# Substitutions at a nanobody interface with the four helix bundle protein

The target was a four helix bundle protein from Archaea.

Target sequence: MQDFKKLKVWQESRELVKEIYKITEKFPMNEQYGITSQMRRAVTSISANIAEGCGKATQKEFRRFLVIANGSNKEVENFLIISNDLGYVNGVQLGEISQRYEKIGKMLTSLIKKLR

Starting nanobody, the first parent, numbered sequentially along the chain: QVQLVESGGGLVQAGGSLRLSCAASRSISNIFSDGWYRQAPGKQRELVADINRYGIIKYADSVKGRFTIARDNAKNTAYLQMNSLKPEDTAVYYCNALVRLGGLENLWGQGTQVTVSS

Co-folded model of the target and the binder:
């Protein structure tokens, strides 16, 4: 078991949550229950599953929650690309946020591999 | 190696026009968007115009109706037509392209000065 607040990947996911909430504030109101809601649910699931995994008694259970977090990180990537396709997010915004979700993805993949 | 090079800046009187060009040194097949940003002394860099790969365009409110962004895929070049220029448009203008080079990456030009005299 680990203190999730000391994990770099959790710290990065916390920052991604802040970035996603900020950028989605400017999305059209008709997306309030559409892509805005879906993206916020996905990004908060990253940090939540990392934290929950750190509370588990076994490495097998910890790994399972990291796999779920990685899936949610991929959902965030998907929603951001779609948001750029729809013109809600410009290219610089997408490129800047992508640095963080790509970094999170690499960290999660590395941790999952170590816990096999 | 891909570089972005701006051209077309300079000095112009208020009410005049300039056309900025942004050319890539080689063809880039995976461009997600092109953009123009500007930075006046002591201010933060701000969006001027962005065009995504589907042709959806965003303009800053301060330039709507005066500036037009376009992309020529055959020439690998993005353009910013600036009409009805004002002294407030004086800034260094930077072109940007979001490209896939493994991950998504923003490429930036070195900037071109636009000065609008009254």
């Amino acid at each position: 078991m680990q203190d999730f607040k000391k994990l770099k990947v959790w710290q990065e996911s916390r920052e991604l949550v802040k970035e996603i909430y900020k950028i989605t504030e400017k999305f059209p109101m008709n997306e309030q229950y559409g892509i805005t809601s879906q993206m916020r649910r996905a990004v908060t699931s990253i940090s939540a599953n990392i934290a929950e995994g750190c509370g588990k008694a076994t490495q097998k259970e910890f790994r399972r929650f990291l796999v779920i977090a990685n899936g949610s990180n991929k959902e965030v990537e998907n929603f951001l690309i779609i948001s750029n396709d729809l013109g809600y997010v410009n290219g610089v915004q997408l490129g800047e946020i992508s640095q963080r979700y790509e970094k999170i993805g690499k960290m999660l993949t590395s941790l999952i591999k170590k816990l096999r | 190696q891909v570089q972005l090079v701006e051209s077309g800046g300079g000095l112009v009187q208020a009410g005049g026009s300039l056309r900025l060009s942004c050319a890539a040194s080689r063809s880039i097949s995976n461009i997600f968007s092109d953009g123009w940003y500007r930075q006046a002394p002591g201010k933060q860099r701000e969006l001027v115009a962005d065009i995504n790969r589907y042709g959806i365009i965003k303009y800053a409110d301060s330039v709507k109706g005066r500036f037009t962004i376009a992309r020529d895929n055959a020439k690998n070049t993005a353009y910013l037509q600036m009409n009805s220029l004002k002294p407030e448009d004086t800034a260094v203008y930077y072109c940007n392209a979001l490209v896939r080079l493994g991950g998504l990456e923003n490429l930036w030009g070195q900037g071109t000065q636009v000065t609008v005299s009254s």

All structures and effects below were computed rather than measured, each effect being inferred by comparing a structure prediction model's interface scores for mutant and parent.

## 1. K58->N/G103->S/L104->I

Evaluated K58->N/G103->S/L104->I. This mutant was predicted to bind far more weakly than the parent, which was retained. In the parent, L104 in CDR3 lay against L94 and S98 of a target helix, while its backbone hydrogen-bonded to Q99 and E102. K58 in CDR2 and G103 in CDR3 made only marginal contacts, with G87/Y88 and E102 respectively. The mutant was not placed reliably on the target, so its new contacts cannot be read. Isoleucine is as hydrophobic as leucine but differently branched, and may have fitted poorly in this setting.

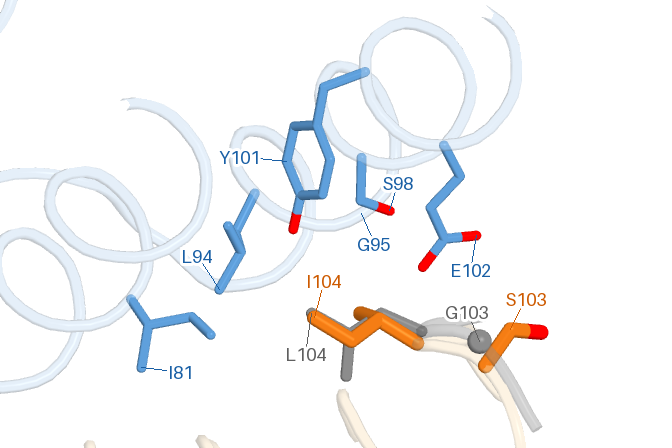
Close-up of L104->I and G103->S, with the old side chains in gray, the new ones in orange and target residues I81, L94, G95, S98, Y101 and E102 in blue. These views use one predicted model apiece and draw its polar contacts as dashes; the description keeps to bonds found in a majority of the models.

## 2. Y54->V/N96->R/G103->R

Per the model, Y54->V/N96->R/G103->R probably lowered affinity for the target by a wide margin, and the parent was kept. Y54 in CDR2 had covered the target's D85, and N96 in CDR3 had sat against V92. G103 only grazed E102. No dependable placement was obtained for the mutant. One plausible reason is that R96 brought a bulky charge to the hydrophobic V92, although the three substitutions were not separated.

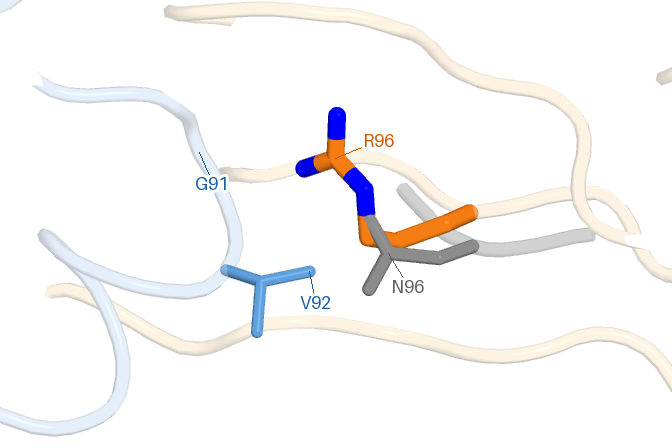
Close-up of N96->R beside target residues G91 and V92.

## 3. D34->V/L104->I

Under the D34->V/L104->I mutant, interaction with the target was predicted to be strongly disfavoured, so the parent did not change. D34 in CDR1 had no lasting contact with the target, whereas L104 supplied both hydrophobic packing on L94 and backbone hydrogen bonds to Q99 and E102. The mutant's position on the target was too uncertain to show what became of these. The disturbance may have come from reshaping the side chain at 104, but a contribution from V34 cannot be excluded.

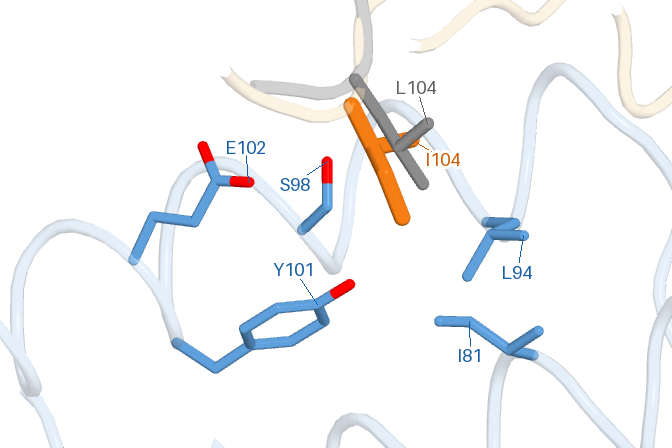
Close-up of L104->I with target residues I81, L94, S98, Y101 and E102.

## 4. G103->S/L104->I

G103->S/L104->I was predicted to weaken binding to the target greatly, and the parent was carried forward. This pair repeated the first mutant without its K58 substitution, so the change at K58 was not needed for a large predicted loss. G103 had made slight contact with E102, next to the well-packed L104. Again the model gave no trustworthy placement. The altered shape at 104 may have been poorly accommodated, but the serine was present too, and the contacts cannot divide the blame.

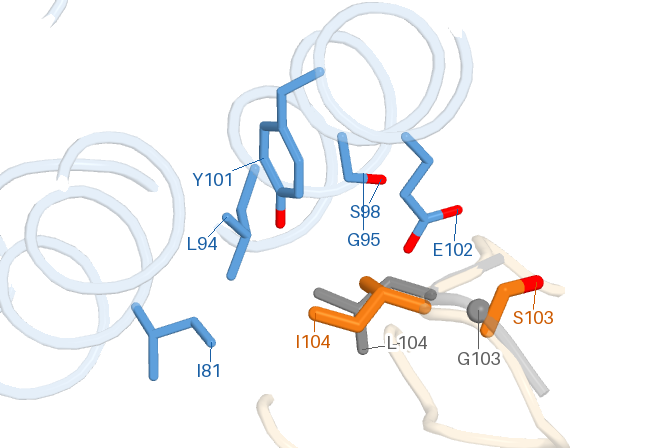
Close-up of L104->I and G103->S with target residues I81, L94, G95, S98, Y101 and E102.

## 5. Y54->D/I56->E

As a variant of the parent, Y54->D/I56->E was predicted to be a far weaker binder of the target, and it was not adopted. Both positions lie in CDR2. Y54 had packed against D85, and I56 against L86. In the mutant, D54 sat close to D85, a residue of the same charge, and E56 touched D85 and G87 only lightly in place of the former contact with L86. Repulsion between acidic groups offers a likely explanation, since both new side chains were negative.

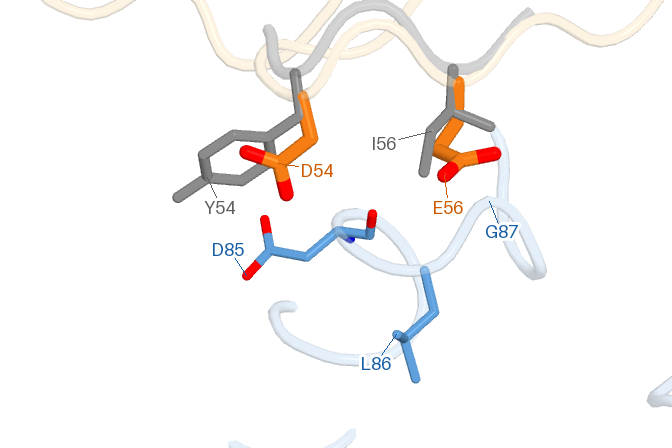
Close-up of I56->E and Y54->D with target residues D85, L86 and G87.

## 6. N52->L/K58->S/G103->N

Adding N52->L/K58->S/G103->N to the binder was expected to make binding much weaker, and the parent stood. The N52 side chain, in CDR2, had hydrogen-bonded to the backbone of the target's N84 and D85. K58 and G103 had contributed little. The model could not settle on a placement for the mutant. Leucine cannot form side-chain hydrogen bonds, so losing those made by N52 is a reasonable, though unisolated, cause.

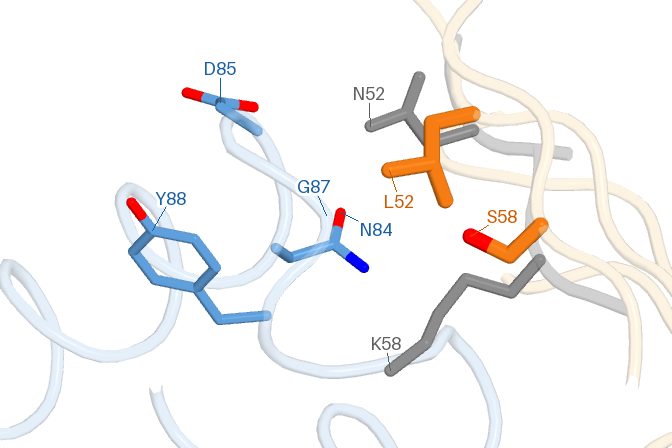
Close-up of N52->L and K58->S with target residues N84, D85, G87 and Y88.

## 7. F32->P/L98->N/L104->F

Evaluated F32->P/L98->N/L104->F. The mutant was predicted to bind far less strongly than the parent, which remained in use. F32 in CDR1 had come near I81, N84 and L94 without firm packing. In CDR3, L98 had rested against G91 and L94, beside the contacts of L104 with L94 and S98. The mutant's own contacts were unresolved. Replacing L98 with polar asparagine probably suited the hydrophobic L94 badly, but the other two changes may also have mattered.

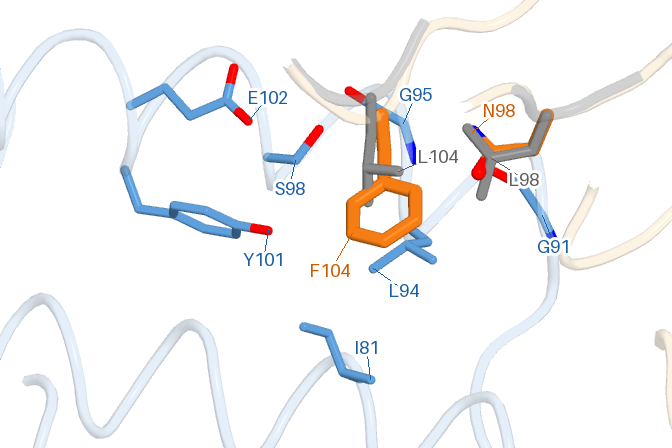
Close-up of L104->F and L98->N with target residues I81, G91, L94, G95, S98, Y101 and E102.

## 8. D50->Q/I56->F

Per the model, D50->Q/I56->F probably reduced affinity for the target severely, leaving the parent in place. D50 in CDR2 had packed on N90 and used its side chain to hydrogen-bond to the backbone of G91. I56 had covered L86. No reliable arrangement emerged for the mutant. Glutamine can still hydrogen-bond, so the larger phenylalanine may have been the harder change to accommodate, but this remains conjecture.

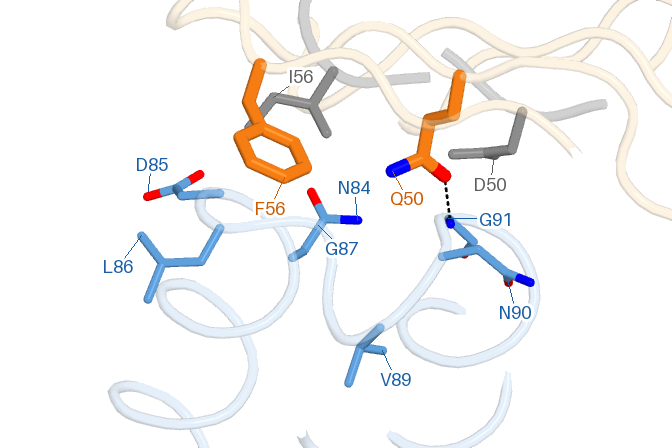
Close-up of D50->Q and I56->F with target residues N84, D85, L86, G87, V89, N90 and G91.

## 9. D50->T/K58->Y/L104->V

Under the D50->T/K58->Y/L104->V mutant, interaction with the target was predicted to be markedly disfavoured, and the parent was retained. The substitutions affected the D50 contacts with N90 and G91, the minor K58 contacts with G87 and Y88, and the L104 packing on L94 and S98. What replaced them could not be determined with confidence. Valine is smaller than leucine and may have left the hydrophobic surface at L94 less well filled.

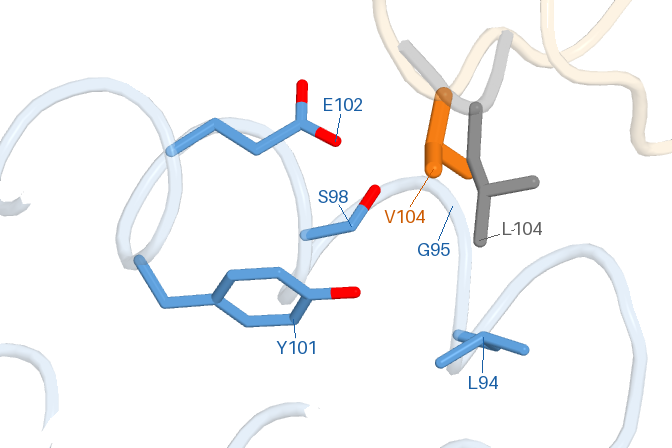
Close-up of L104->V with target residues L94, G95, S98, Y101 and E102.

## 10. I56->H/N106->Y

I56->H/N106->Y was predicted to weaken binding to the target substantially, so the parent was unchanged. I56 had packed on L86. N106, near the end of CDR3, had both rested on V92 and hydrogen-bonded through its side chain to the V92 backbone. The mutant had no dependable placement. Tyrosine is much larger than asparagine and may not have fitted where N106 combined those two contacts, although the polar histidine was a second possible cause.

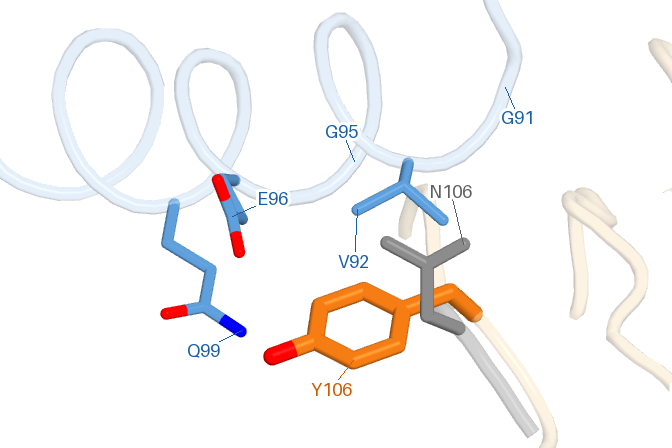
Close-up of N106->Y with target residues G91, V92, G95, E96 and Q99.

## 11. Y54->R/N106->G

As a variant of the parent, Y54->R/N106->G was predicted to be a weaker binder of the target, and it was set aside. Here the contacts could be followed. R54 still packed on D85 and added a salt bridge to it, as expected for opposite charges. G106, however, lost all lasting contact with the target, including the side-chain hydrogen bond to the V92 backbone. Because glycine has no side chain to replace that of asparagine, the loss at 106 probably outweighed the gain at 54.

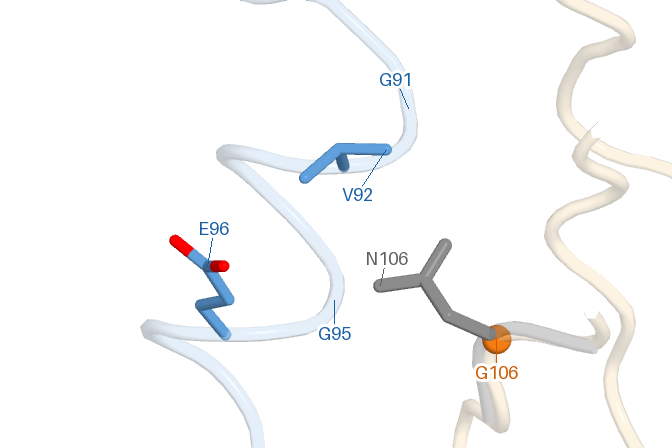
Close-up of N106->G with target residues G91, V92, G95 and E96.

## 12. L98->A/L104->I

Adding L98->A/L104->I to the binder was expected to make binding tighter, and this mutant became the new parent. A98 kept its contact with G91 but gave up L94. I104 packed on I81 as well as L94 and S98, and its backbone kept the hydrogen bond to E102 but not the one to Q99. Elsewhere, F32 now packed on I81 and L94, and S33 hydrogen-bonded to N84. The smaller alanine may have made room for the isoleucine, which had featured only in weaker mutants while L98 was present.

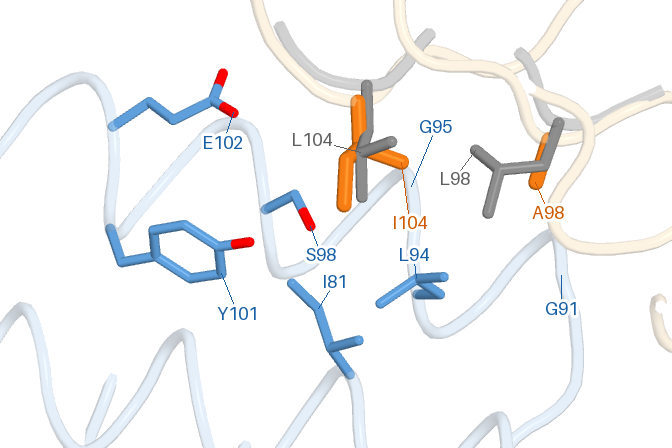
Close-up of L104->I and L98->A with target residues I81, G91, L94, G95, S98, Y101 and E102.

## 13. F32->L/R53->N/K58->N

Evaluated F32->L/R53->N/K58->N. This mutant was predicted to bind far more weakly than the parent, which was kept. L32 had only light contact with N84 and L94, where F32 had packed on I81 and L94. N53 lost the salt bridge between R53, in CDR2, and D85. N58 gained a side-chain hydrogen bond to the G87 backbone, but the hydrogen bonds of S33 to N84 and D50 to G91 disappeared, as did the packing of I104 on I81. The loss of aromatic surface and of a charge pair together probably explains the decline.

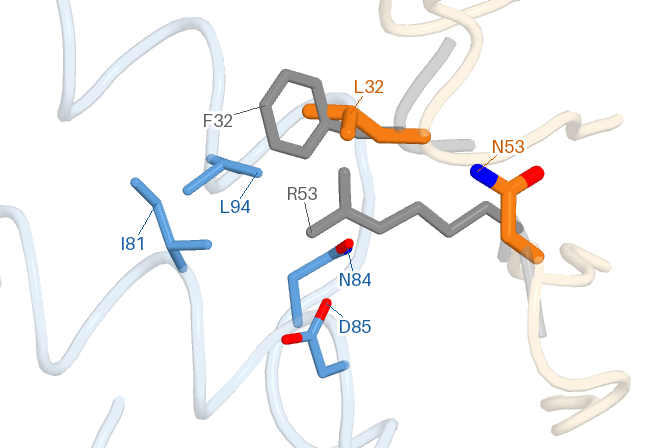
Close-up of F32->L and R53->N with target residues I81, N84, D85 and L94.

## 14. K58->G/R100->A/G103->R

Per the model, K58->G/R100->A/G103->R probably did not alter affinity for the target appreciably, and the existing parent was retained. A100 lost the salt bridge that R100, in CDR3, had formed with E77, and G58 made no steady contact. R103 packed on E102 but also lay near K106, which has the same charge. S33 exchanged its hydrogen bond to N84 for one to the G91 backbone, and the I104 backbone lost its bond to E102. The gains and losses may simply have balanced.

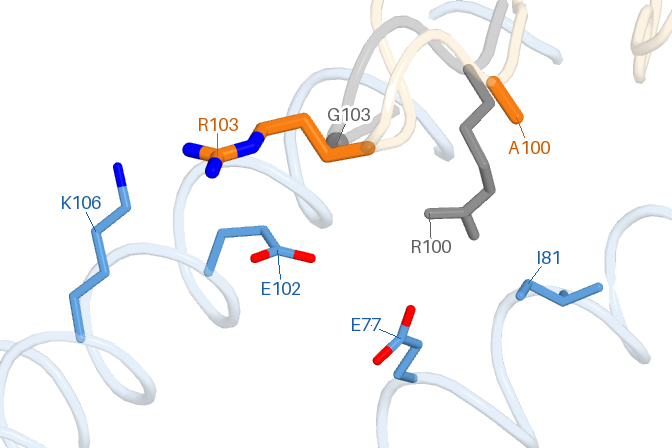
Close-up of G103->R and R100->A with target residues E77, I81, E102 and K106.

## 15. R100->V/G103->R/E105->D

Under the R100->V/G103->R/E105->D mutant, interaction with the target was predicted to be disfavoured, and the parent stayed. V100 lost the salt bridge with E77, R103 packed on E102, and D105 came only loosely near Q99. S33 again turned from N84 to the G91 backbone, I56 added packing on G87, and the I104 backbone lost its hydrogen bond to E102. Most of these shifts also occurred in the preceding mutant, which matched the parent, so the contacts do not clearly account for the poorer result.

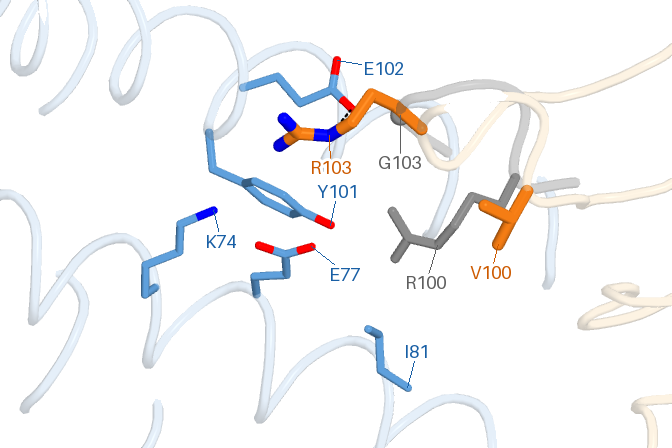
Close-up of G103->R and R100->V with target residues K74, E77, I81, Y101 and E102.

## 16. N52->D/E105->R

N52->D/E105->R was predicted to weaken binding to the target severely, and it was not carried forward. N52 had hydrogen-bonded through its side chain to the backbone of N84 and D85, while E105 in CDR3 had no lasting contact. The mutant could not be placed with confidence. Aspartate introduced a negative charge near the target's D85, so repulsion is a reasonable suspicion, though the effect of R105 was not separated.

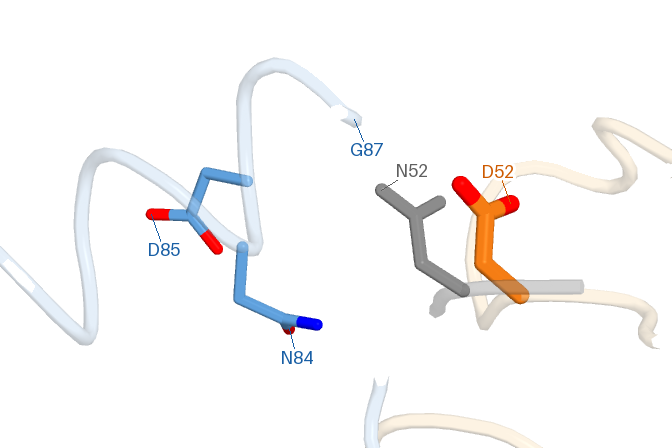
Close-up of N52->D with target residues N84, D85 and G87.

## 17. D50->Q/Y54->T/N96->I

As a variant of the parent, D50->Q/Y54->T/N96->I was predicted to be a weaker binder of the target, so the parent held. Q50 preserved the packing on N90 and the hydrogen bond to the G91 backbone, and I96 still rested on V92. T54 packed on D85 and hydrogen-bonded to its backbone. I56 also reached G87, but S33 lost its hydrogen bond to N84, and the framework residue Y37 lost its own to N90. The smaller surface of threonine compared with tyrosine may have contributed.

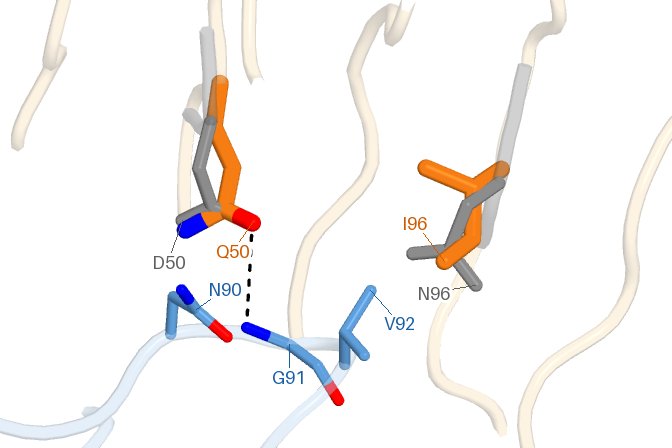
Close-up of D50->Q and N96->I with target residues N90, G91 and V92.

## 18. D50->I/N96->Q

Adding D50->I/N96->Q to the binder was expected to make binding weaker, and the parent was kept. I50 made only slight contact with N90 and lost the hydrogen bond to the G91 backbone, whereas Q96 maintained packing on V92. S33 gained a hydrogen bond to the G91 backbone but lost the one to N84, and Y37 no longer hydrogen-bonded to N90. Isoleucine's side chain cannot hydrogen-bond, which probably made it a poor substitute for D50.

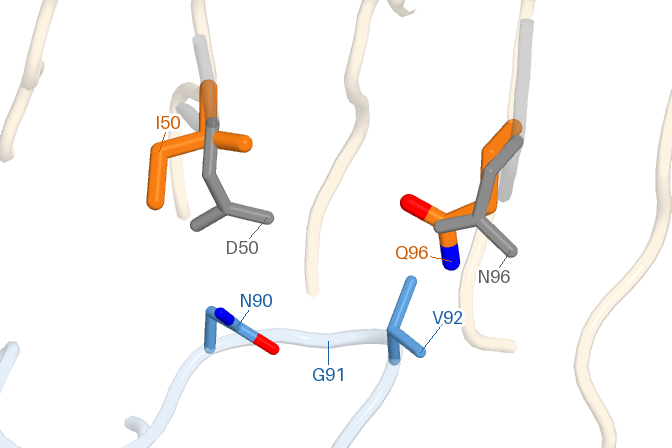
Close-up of N96->Q and D50->I with target residues N90, G91 and V92.

## 19. S33->A/G103->S/E105->Q

Evaluated S33->A/G103->S/E105->Q. This mutant was predicted to bind more strongly than the parent and replaced it. A33 lost the hydrogen bond to N84 and was left with slight contact to N84 and G91. S103 packed on E102, and Q105 came near G95 and Q99, where E105 had made no steady contact. The I104 backbone lost its hydrogen bond to E102. The contacts do not settle why the mutant improved, since R103 had also packed on E102 without any predicted benefit.

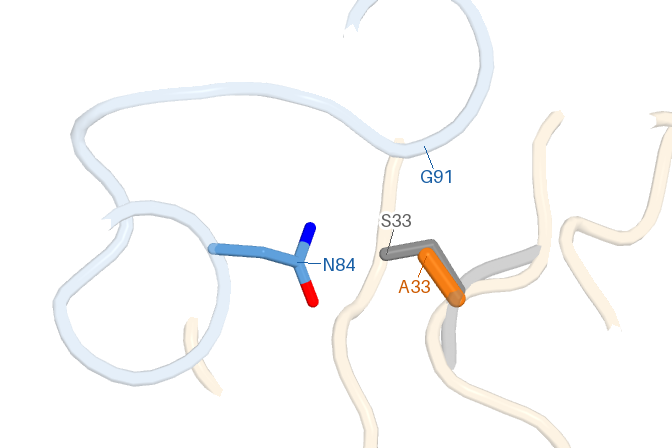
Close-up of S33->A with target residues N84 and G91.

## The final design

The last mutant was the best overall, and was predicted to bind far more strongly than the starting nanobody. It carried S33->A, L98->A, G103->S, L104->I and E105->Q.

Final sequence: QVQLVESGGGLVQAGGSLRLSCAASRSISNIFADGWYRQAPGKQRELVADINRYGIIKYADSVKGRFTIARDNAKNTAYLQMNSLKPEDTAVYYCNAAVRLGSIQNLWGQGTQVTVSS

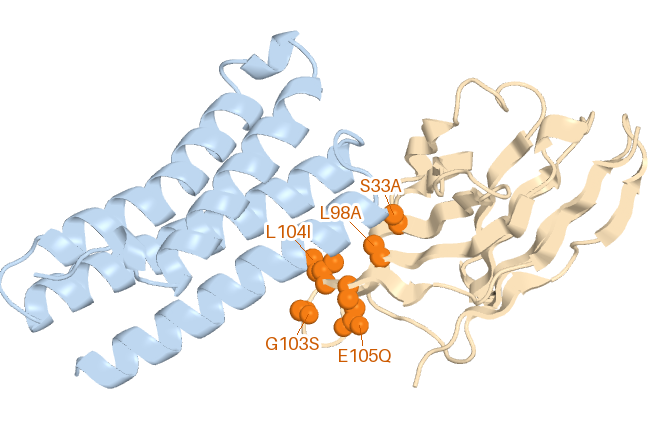
The whole final complex, with the target in pale blue, the binder in pale orange and the side chains that differ from the start as orange spheres.

## What this target wants from a binder

The predictions favor a hydrophobic CDR3 contact with I81, L94 and S98. I104 filled this role in the final design, with F32 adding aromatic packing on I81 and L94. Isoleucine at 104 appeared in improved mutants only alongside A98, which suggests that the two positions should be chosen together.

Around the target's N84, D85 and G91, polar side chains able to reach the backbone are favored. N52 and D50 did this, and glutamine could replace D50 without losing its contacts. R53 supplied a positive charge to D85, and Y54 a broad surface beside it. New acids near D85 are best avoided, as both mutants that introduced them were predicted to be far weaker. At 56, isoleucine suited L86, and no mutant with a replacement there improved.

N106 is best kept, because its side chain both packs on V92 and hydrogen-bonds to the V92 backbone. N96 also rests on V92. Isoleucine and glutamine preserved that contact, whereas arginine occurred in a far weaker mutant.

Other positions appear more forgiving. The salt bridge from R100 to E77 was lost in one mutant with no appreciable predicted change, and serine at 103 was acceptable in the final setting. Every mutant combined at least two substitutions, so these preferences remain inferences about positions, not isolated effects.